# Side-chain swaps in a nanobody against a Snodgrassella RHS repeat protein

The nanobody covered a surface built largely of strands on its target, an RHS repeat domain-containing protein from an unclassified Snodgrassella. Tyrosines and leucines lined this surface, with charged residues scattered among them.

Target sequence: NLTSITNAIGNSSKYQYNAAGQLIGATLPDGRQEYYNVNAAGQLQSYTDPAGHTTRYRRDQRGLVHTRIDAAGRQLGFSYDAYGRLT

Starting nanobody: QVQLVESGGGLVQAGGTLKLSCAASGSISSAKVMAWYRQAPGKQRELVASIDSRGYTEYADSVKGRFTISKDNAENTLYLRMNSLKPEDTAVYYCKAIYLDLLGLPYYWGQGTQVTVSS

Structure prediction before any mutation:
């Protein structure tokens, strides 16, 4: 619901934040909108650019991104060691 | 990983001017948003001003017309010019950067610089 998103953080002239202070949206000068979908843990689940293209992030049980999926469905994989460092 | 280091704080008389700097250890041209926040004793941290990658700025109502945010992409430095300072502007000022990279939306904070405005 667009109305509830606009009212959740207050002023929608530029950047919108949720109650936890996390970026959830941005209004461009021409009125187009970016969206940042964050899960309850504050981790980015998807980003939608002003053209409507959505990038999605799948995470492992540690919360680390294991797959990035672009708007065309192309996948980029990531692996990590036991310390959470990219390998 | 980006480190942010603020400087330029200090003690100034009401009506005075200060310019804060935030030096970044990495490129700021690609940051989605850079911002200044402040926190006065006993209060919650609040947004003061922000600037995005396209140069669009926003200001808290309490500082509009008195403060100017700017950045120098070549020097990887964010600035806050504070004019007509009031005792109410007394706070620790923090630099924040938000990036969108391959792994998500990382946030970086500086350690803060104290601004004290005497009456």
């Amino acid at each position: 619901n667009l109305t509830s998103i606009t009212n959740a953080i207050g002023n929608s002239s530029k950047y919108q934040y949720n109650a936890a202070g996390q970026l959830i949206g941005a209004t461009l000068p021409d009125g187009r909108q970016e969206y940042y979908n964050v899960n309850a843990a504050g981790q980015l689940q998807s980003y939608t650019d002003p053209a409507g293209h959505t990038t999605r992030y799948r995470r492992d049980q540690r919360g680390l991104v294991h797959t990035r999926i672009d708007a065309a469905g192309r996948q980029l994989g990531f692996s990590y060691d036991a310390y959470g460092r990219l390998t | 990983q980006v480190q942010l280091v603020e400087s330029g704080g200090g003690l100034v008389q009401a009506g005075g001017t200060l310019k804060l700097s935030c030096a970044a250890s990495g490129s700021i041209s690609s940051a989605k948003v850079m911002a200044w926040y402040r926190q006065a004793p006993g209060k919650q941290r609040e947004l003061v001003a922000s600037i995005d990658s396209r140069g669009y700025t926003e200001y808290a109502d309490s500082v509009k017309g008195r403060f100017t945010i700017s950045k120098d992409n070549a020097e990887n430095t964010l600035y806050l010019r504070m004019n007509s300072l009031k005792p109410e502007d007394t706070a620790v000022y923090y630099c924040k950067a938000i990036y969108l990279d391959l792994l998500g939306l990382p946030y970086y904070w500086g350690q803060g610089t104290q601004v004290t405005v005497s009456s």

All structures were modelled, so every effect on binding is a prediction rather than a measurement. Residues are numbered sequentially along each chain, not by an antibody scheme, and every swap was in the binder.

## The CDR3 and CDR2 contacts

Round 1 combined Leu100Val and Leu102Met in CDR3, where Leu100 had rested on target Tyr47 and Leu102 on target Arg68, Leu76 and Phe78. With both swapped in, the nanobody ended up a weaker predicted binder. It could not be placed reliably, so the cause was uncertain, though valine may have been too short to reach its partner.

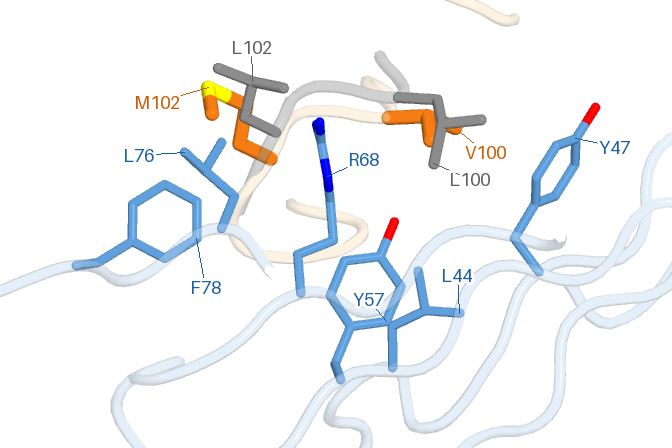
Leu100Val and Leu102Met near target Tyr47, Arg68, Leu76 and Phe78, with old side chains gray, new ones orange and target residues blue. Throughout, dashed lines are the polar contacts of just the one model drawn; the discussion ignores those that don't recur across predictions.

Round 2 paired Arg54Trp in CDR2 with Asp101Ser in CDR3. Arg54 had lain against target Leu28, while Asp101 had only grazed target Tyr57. The complex was predicted to be less stable. No dependable model emerged to show which swap was responsible.

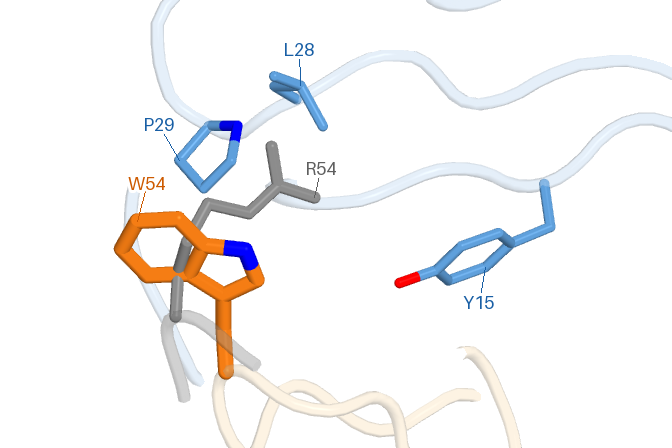
Arg54Trp beside target Tyr15, Leu28 and Pro29.

Round 3 made Leu102His alone, replacing the leucine that met target Arg68, Leu76 and Phe78. Predicted affinity was roughly maintained, and the starting design remained the running best. The binder shifted: His102 met target Phe78 and Leu86, while binder Leu103 left target Val65 and Phe78. This patch apparently accommodated a more polar ring by rearranging, without net benefit.

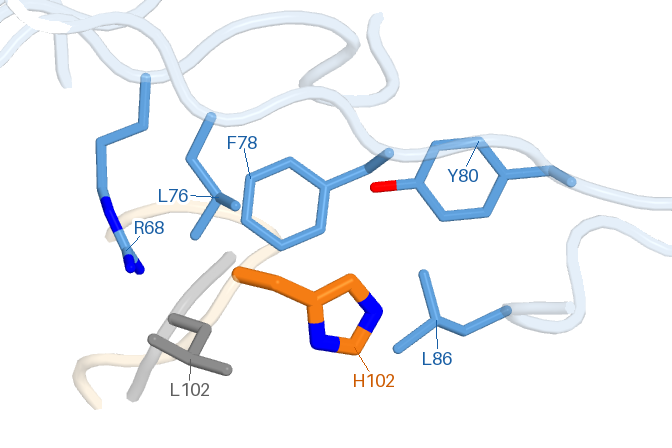
Leu102His among target Arg68, Leu76, Phe78, Tyr80 and Leu86.

## CDR1, CDR2 and the surface around target Tyr15 and Glu34

Round 4 introduced Lys32Arg and Val33Ile in CDR1. Lys32 had formed a salt bridge with target Glu34, and Val33 had touched target Tyr15. The swaps gave a stronger predicted binder, which became the running best. Arg32 kept the bridge, Ile33 reached target Leu23 as well as Tyr15, and binder Arg54 gained its own bridge to Glu34. Binder Leu103 and Leu105 lost touch with target Val65 and Leu23, respectively. The added nonpolar contact and charge pairing probably outweighed those losses, although neither swap was tested alone.

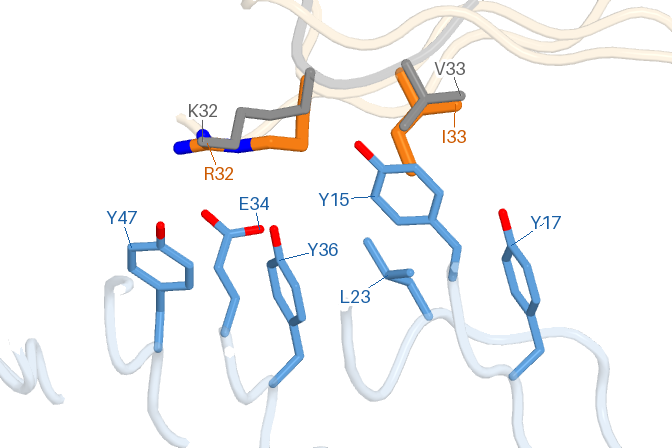
Lys32Arg and Val33Ile near target Tyr15, Leu23 and Glu34.

Round 5 brought Gly55His and Glu58Arg into CDR2. Gly55 had made no lasting target contact, whereas Glu58 had hydrogen-bonded to the backbone of target Tyr15. With these swaps, the complex was expected to be far less stable. Its geometry was unresolved, but arginine may have broken that bond and placed a positive charge near target Lys14.

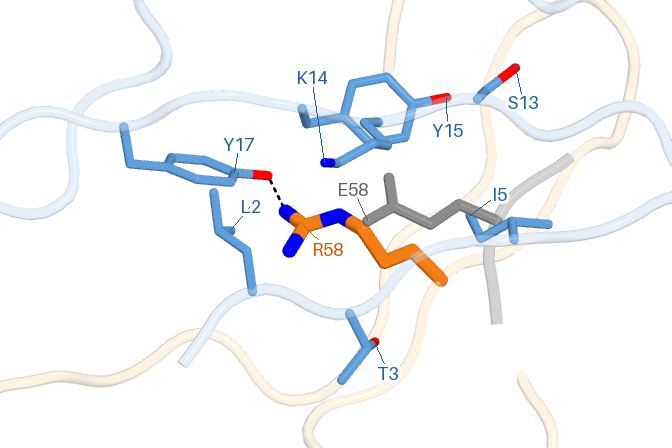
Glu58Arg beside target Ser13, Lys14 and Tyr15.

Round 6 combined Arg32Gly, at the bridge to target Glu34, with Ser50Val, at a CDR2 residue that had brushed target Tyr15. Computed affinity decreased sharply. The binder had no well-defined placement. Removing the side chain at position 32 plausibly cost contact and loosened CDR1, though valine may also have contributed.

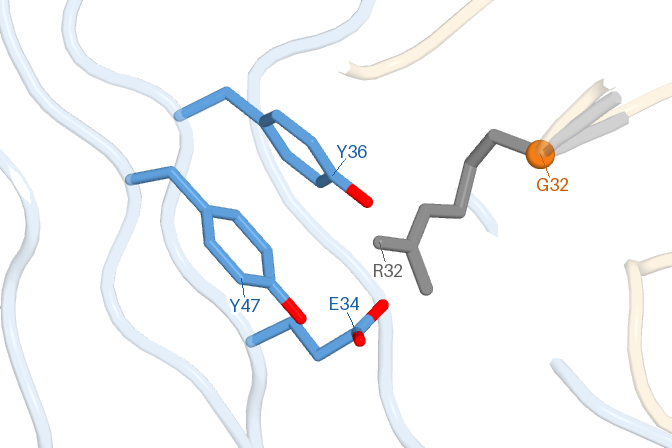
Arg32Gly, laid onto the earlier design's pose, with target Glu34, Tyr36 and Tyr47.

Round 7 replaced the same bridging arginine through Arg32Tyr and added Gly104Asp in CDR3, where glycine had lightly touched target Leu44 and Tyr57. The nanobody came out a weaker predicted binder. Without a trustworthy structure, the lost bridge could not be separated from the possible cost of putting a charge beside a leucine.

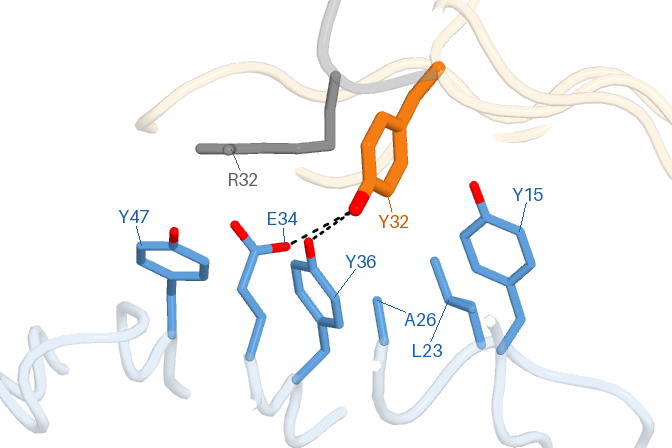
Arg32Tyr near target Glu34, Tyr36 and Tyr47.

Round 8 made Asp52Asn and Asp101Pro. In CDR2, Asp52 had both leaned on and hydrogen-bonded to target Tyr15; Asp101 had skimmed target Tyr57. The modelled complex became much less stable. No reliable arrangement was found. Neutral asparagine may have accepted the hydrogen bond less well, or proline may have distorted CDR3.

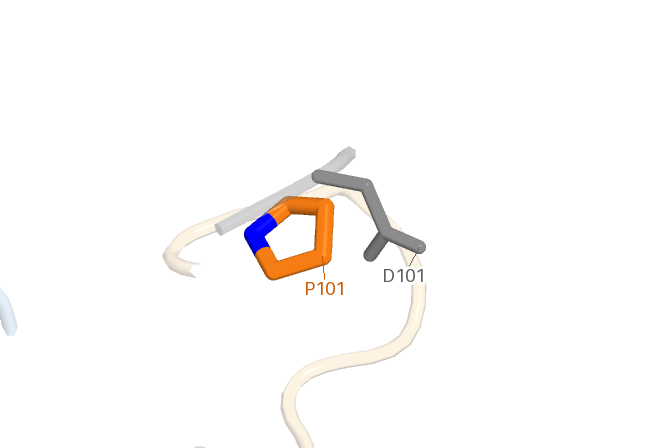
Asp101Pro, with no target residue close enough to be drawn.

Round 9 joined Glu58Gln, at the hydrogen bond to the target Tyr15 backbone, with Gly104Met, at the faint contact with target Leu44 and Tyr57. The variant's predicted affinity fell steeply. Its contacts could not be established, leaving lost charge at position 58 and added bulk at position 104 as possible causes.

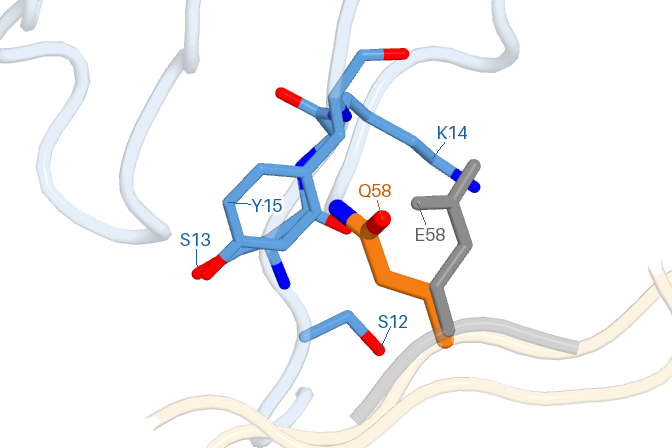
Glu58Gln, laid onto the earlier design's pose, with target Ser12, Ser13, Lys14 and Tyr15.

## CDR3 and the nonpolar surface from target Leu23 to Phe78

Round 10 tested Leu105Tyr, changing a leucine that had sat against target Tyr36 and Leu44. With tyrosine swapped in, predicted binding was weaker. The model settled on no clear orientation, but a rigid ring with a polar tip may have fitted this site less well than leucine.

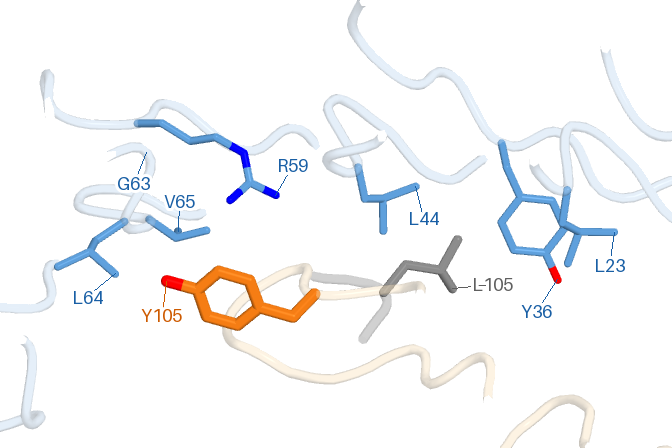
Leu105Tyr among target Leu23, Tyr36, Leu44 and Val65.

Round 11 combined Leu102Glu and Gly104Ala. The leucine had contacted target Arg68, Leu76 and Phe78, and the glycine had bordered target Leu44 and Tyr57. Once the binder acquired both, the complex was computed to be less stable. The new contacts were uncertain. Burying a carboxylate against nonpolar residues may have been costly despite the nearby arginine, and alanine may have added crowding.

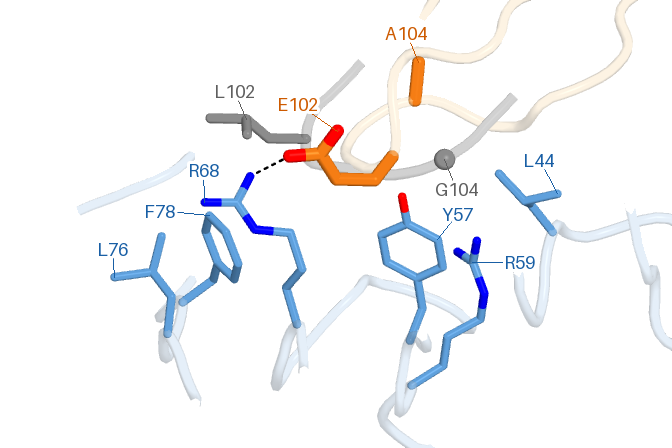
Leu102Glu and Gly104Ala near target Leu44, Tyr57, Arg68, Leu76 and Phe78.

Round 12 made Gly104Phe alone, at that same slight contact with target Leu44 and Tyr57. Predicted affinity decreased greatly. No convincing binding geometry remained. The loop probably needed glycine's small size or backbone freedom, consistent with the setbacks in all the paired swaps at this position.

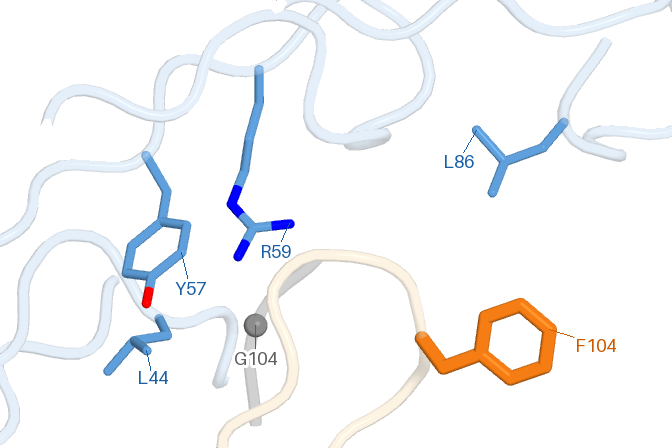
Gly104Phe, laid onto the earlier design's pose, with target Leu44, Tyr57, Arg59 and Leu86.

Round 13 introduced Leu105Trp, again replacing the leucine against target Tyr36 and Leu44. The result was a weaker predicted binder. Although its placement was unreliable, the agreement with tyrosine suggested that large aromatic rings did not suit this site.

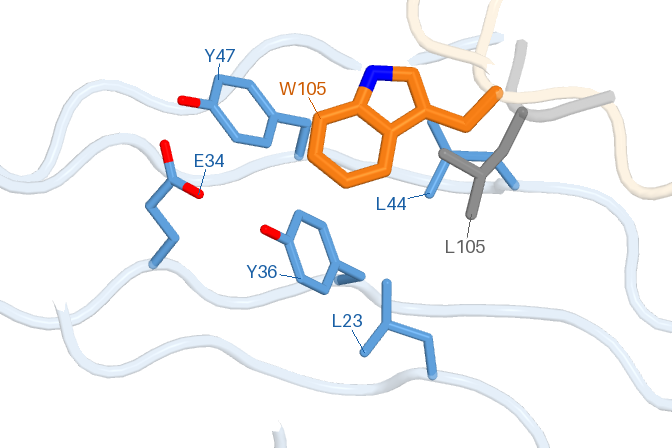
Leu105Trp near target Leu23, Tyr36, Leu44 and Tyr47.

Round 14 tested Ile98Phe, where isoleucine had made marginal contact with target Leu23. With phenylalanine, the complex was expected to be less stable. There was no firm structure to explain why, though the ring may have crowded the base of CDR3.

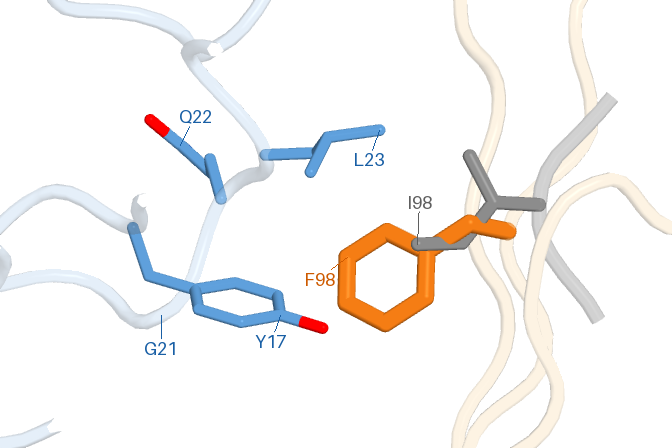
Ile98Phe beside target Tyr17, Gly21, Gln22 and Leu23.

Round 15 made Pro106Ala at a CDR3 position with no persistent target contact. Predicted affinity increased, and the swap joined Arg32 and Ile33 in the running best. Alanine did not engage the target either, but binder Leu103 regained target Val65 and binder Leu105 regained target Leu23. Releasing proline's backbone constraint probably let these leucines settle more closely.

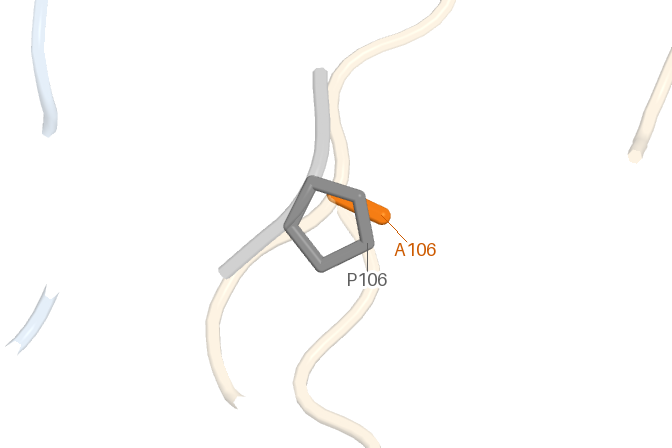
Pro106Ala, with no target residue near enough to be shown.

## The target strands bearing Glu34, Tyr47 and Tyr15

Round 16 paired Arg32Glu with Thr57His in CDR2. Arg32 had bridged to target Glu34, and Thr57 had just reached target Asn11, Ser12 and Ser13. The nanobody ended up a far weaker predicted binder. Glu32 touched and hydrogen-bonded to target Tyr36 but lay close to the negative charge of Glu34. His57 formed backbone-to-backbone hydrogen bonds with target Asn11 and Ser13, and binder Tyr56 gained contact with target Leu28. Charge repulsion probably outweighed these additions, though histidine's effect was not isolated.

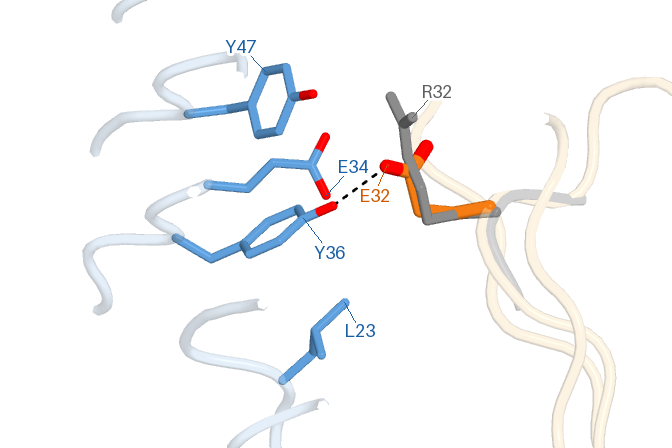
Arg32Glu near target Glu34, Tyr36 and Tyr47.

Round 17 combined Arg32Trp, at the bridge to target Glu34, with Leu100Phe, at the contact with target Tyr47. With both, the complex was predicted to be more stable, and the variant became the running best. Trp32 gave up the bridge, instead hydrogen-bonding to target Tyr36 and resting against Tyr47. Phe100 spread across target Tyr36, Leu44 and Tyr47. Broad rings apparently suited this tyrosine-rich patch, but the credit belonged to the pair.

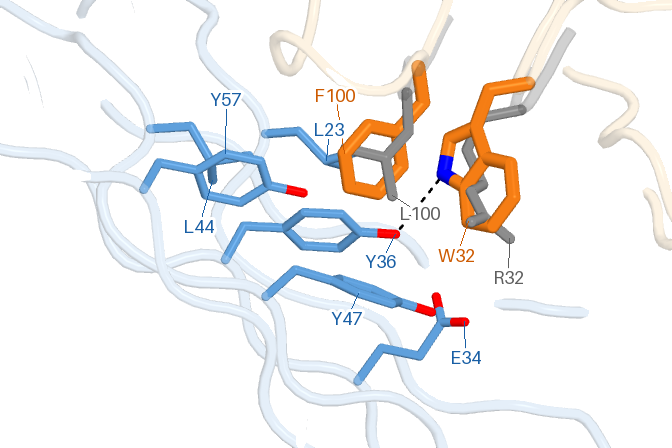
Arg32Trp and Leu100Phe among target Glu34, Tyr36, Leu44 and Tyr47.

Round 18 made Glu58Leu, replacing a glutamate that had lain along target Lys14 and hydrogen-bonded to the target Tyr15 backbone. Computed affinity dropped sharply. The binder could not be positioned with confidence. Leucine's side chain offered neither a hydrogen-bond acceptor nor a negative charge, and the earlier arginine and glutamine variants were also consistent with a need for glutamate.

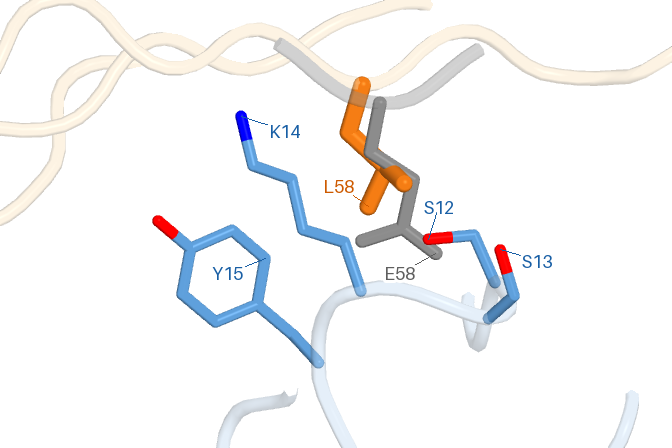
Glu58Leu beside target Ser12, Ser13, Lys14 and Tyr15.

## The whole interface

The best design overall came from round 17. It carried Lys32Trp (by way of arginine), Val33Ile, Leu100Phe and Pro106Ala. Its interface was modelled with confidence, and its predicted binding was far better than that of the starting nanobody.

Final nanobody: QVQLVESGGGLVQAGGTLKLSCAASGSISSAWIMAWYRQAPGKQRELVASIDSRGYTEYADSVKGRFTISKDNAENTLYLRMNSLKPEDTAVYYCKAIYFDLLGLAYYWGQGTQVTVSS

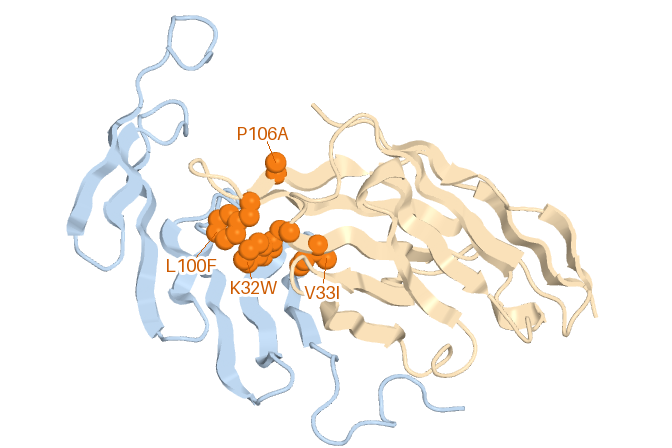
The whole final complex, with the target pale blue, the binder pale orange and the side chains that differ from the start as orange spheres.

The predictions favored aromatic side chains together at binder positions 32 and 100, covering target Tyr36, Leu44 and Tyr47, alongside Ile33 against target Tyr15 and Leu23. In CDR3, they favored keeping leucines at 102 and 105 on the nonpolar surface, with glycine at 104 and alanine rather than proline at 106. Binder Leu103 and Tyr107, never varied, added contacts with target Val65 and Phe78 and with target Gln22 and Leu23, respectively.

CDR2 supplied most of the polar contacts. Binder Asp52 and Glu58 hydrogen-bonded to target Tyr15, binder Arg54 bridged to target Glu34, and the backbone of binder Thr57 paired with target Asn11 and Ser13, which binder Tyr56 also touched.

Single swaps argued most directly against leucine at binder position 58 and against large rings at 98, 104 and 105. Paired swaps suggested, less certainly, avoiding negative charge at 32, 102 and 104. Overall, the predictions favored a binder that kept its CDR2 carboxylates, added aromatic bulk over target Tyr36 and Tyr47 from positions 32 and 100, and left CDR3 free to seat its leucines.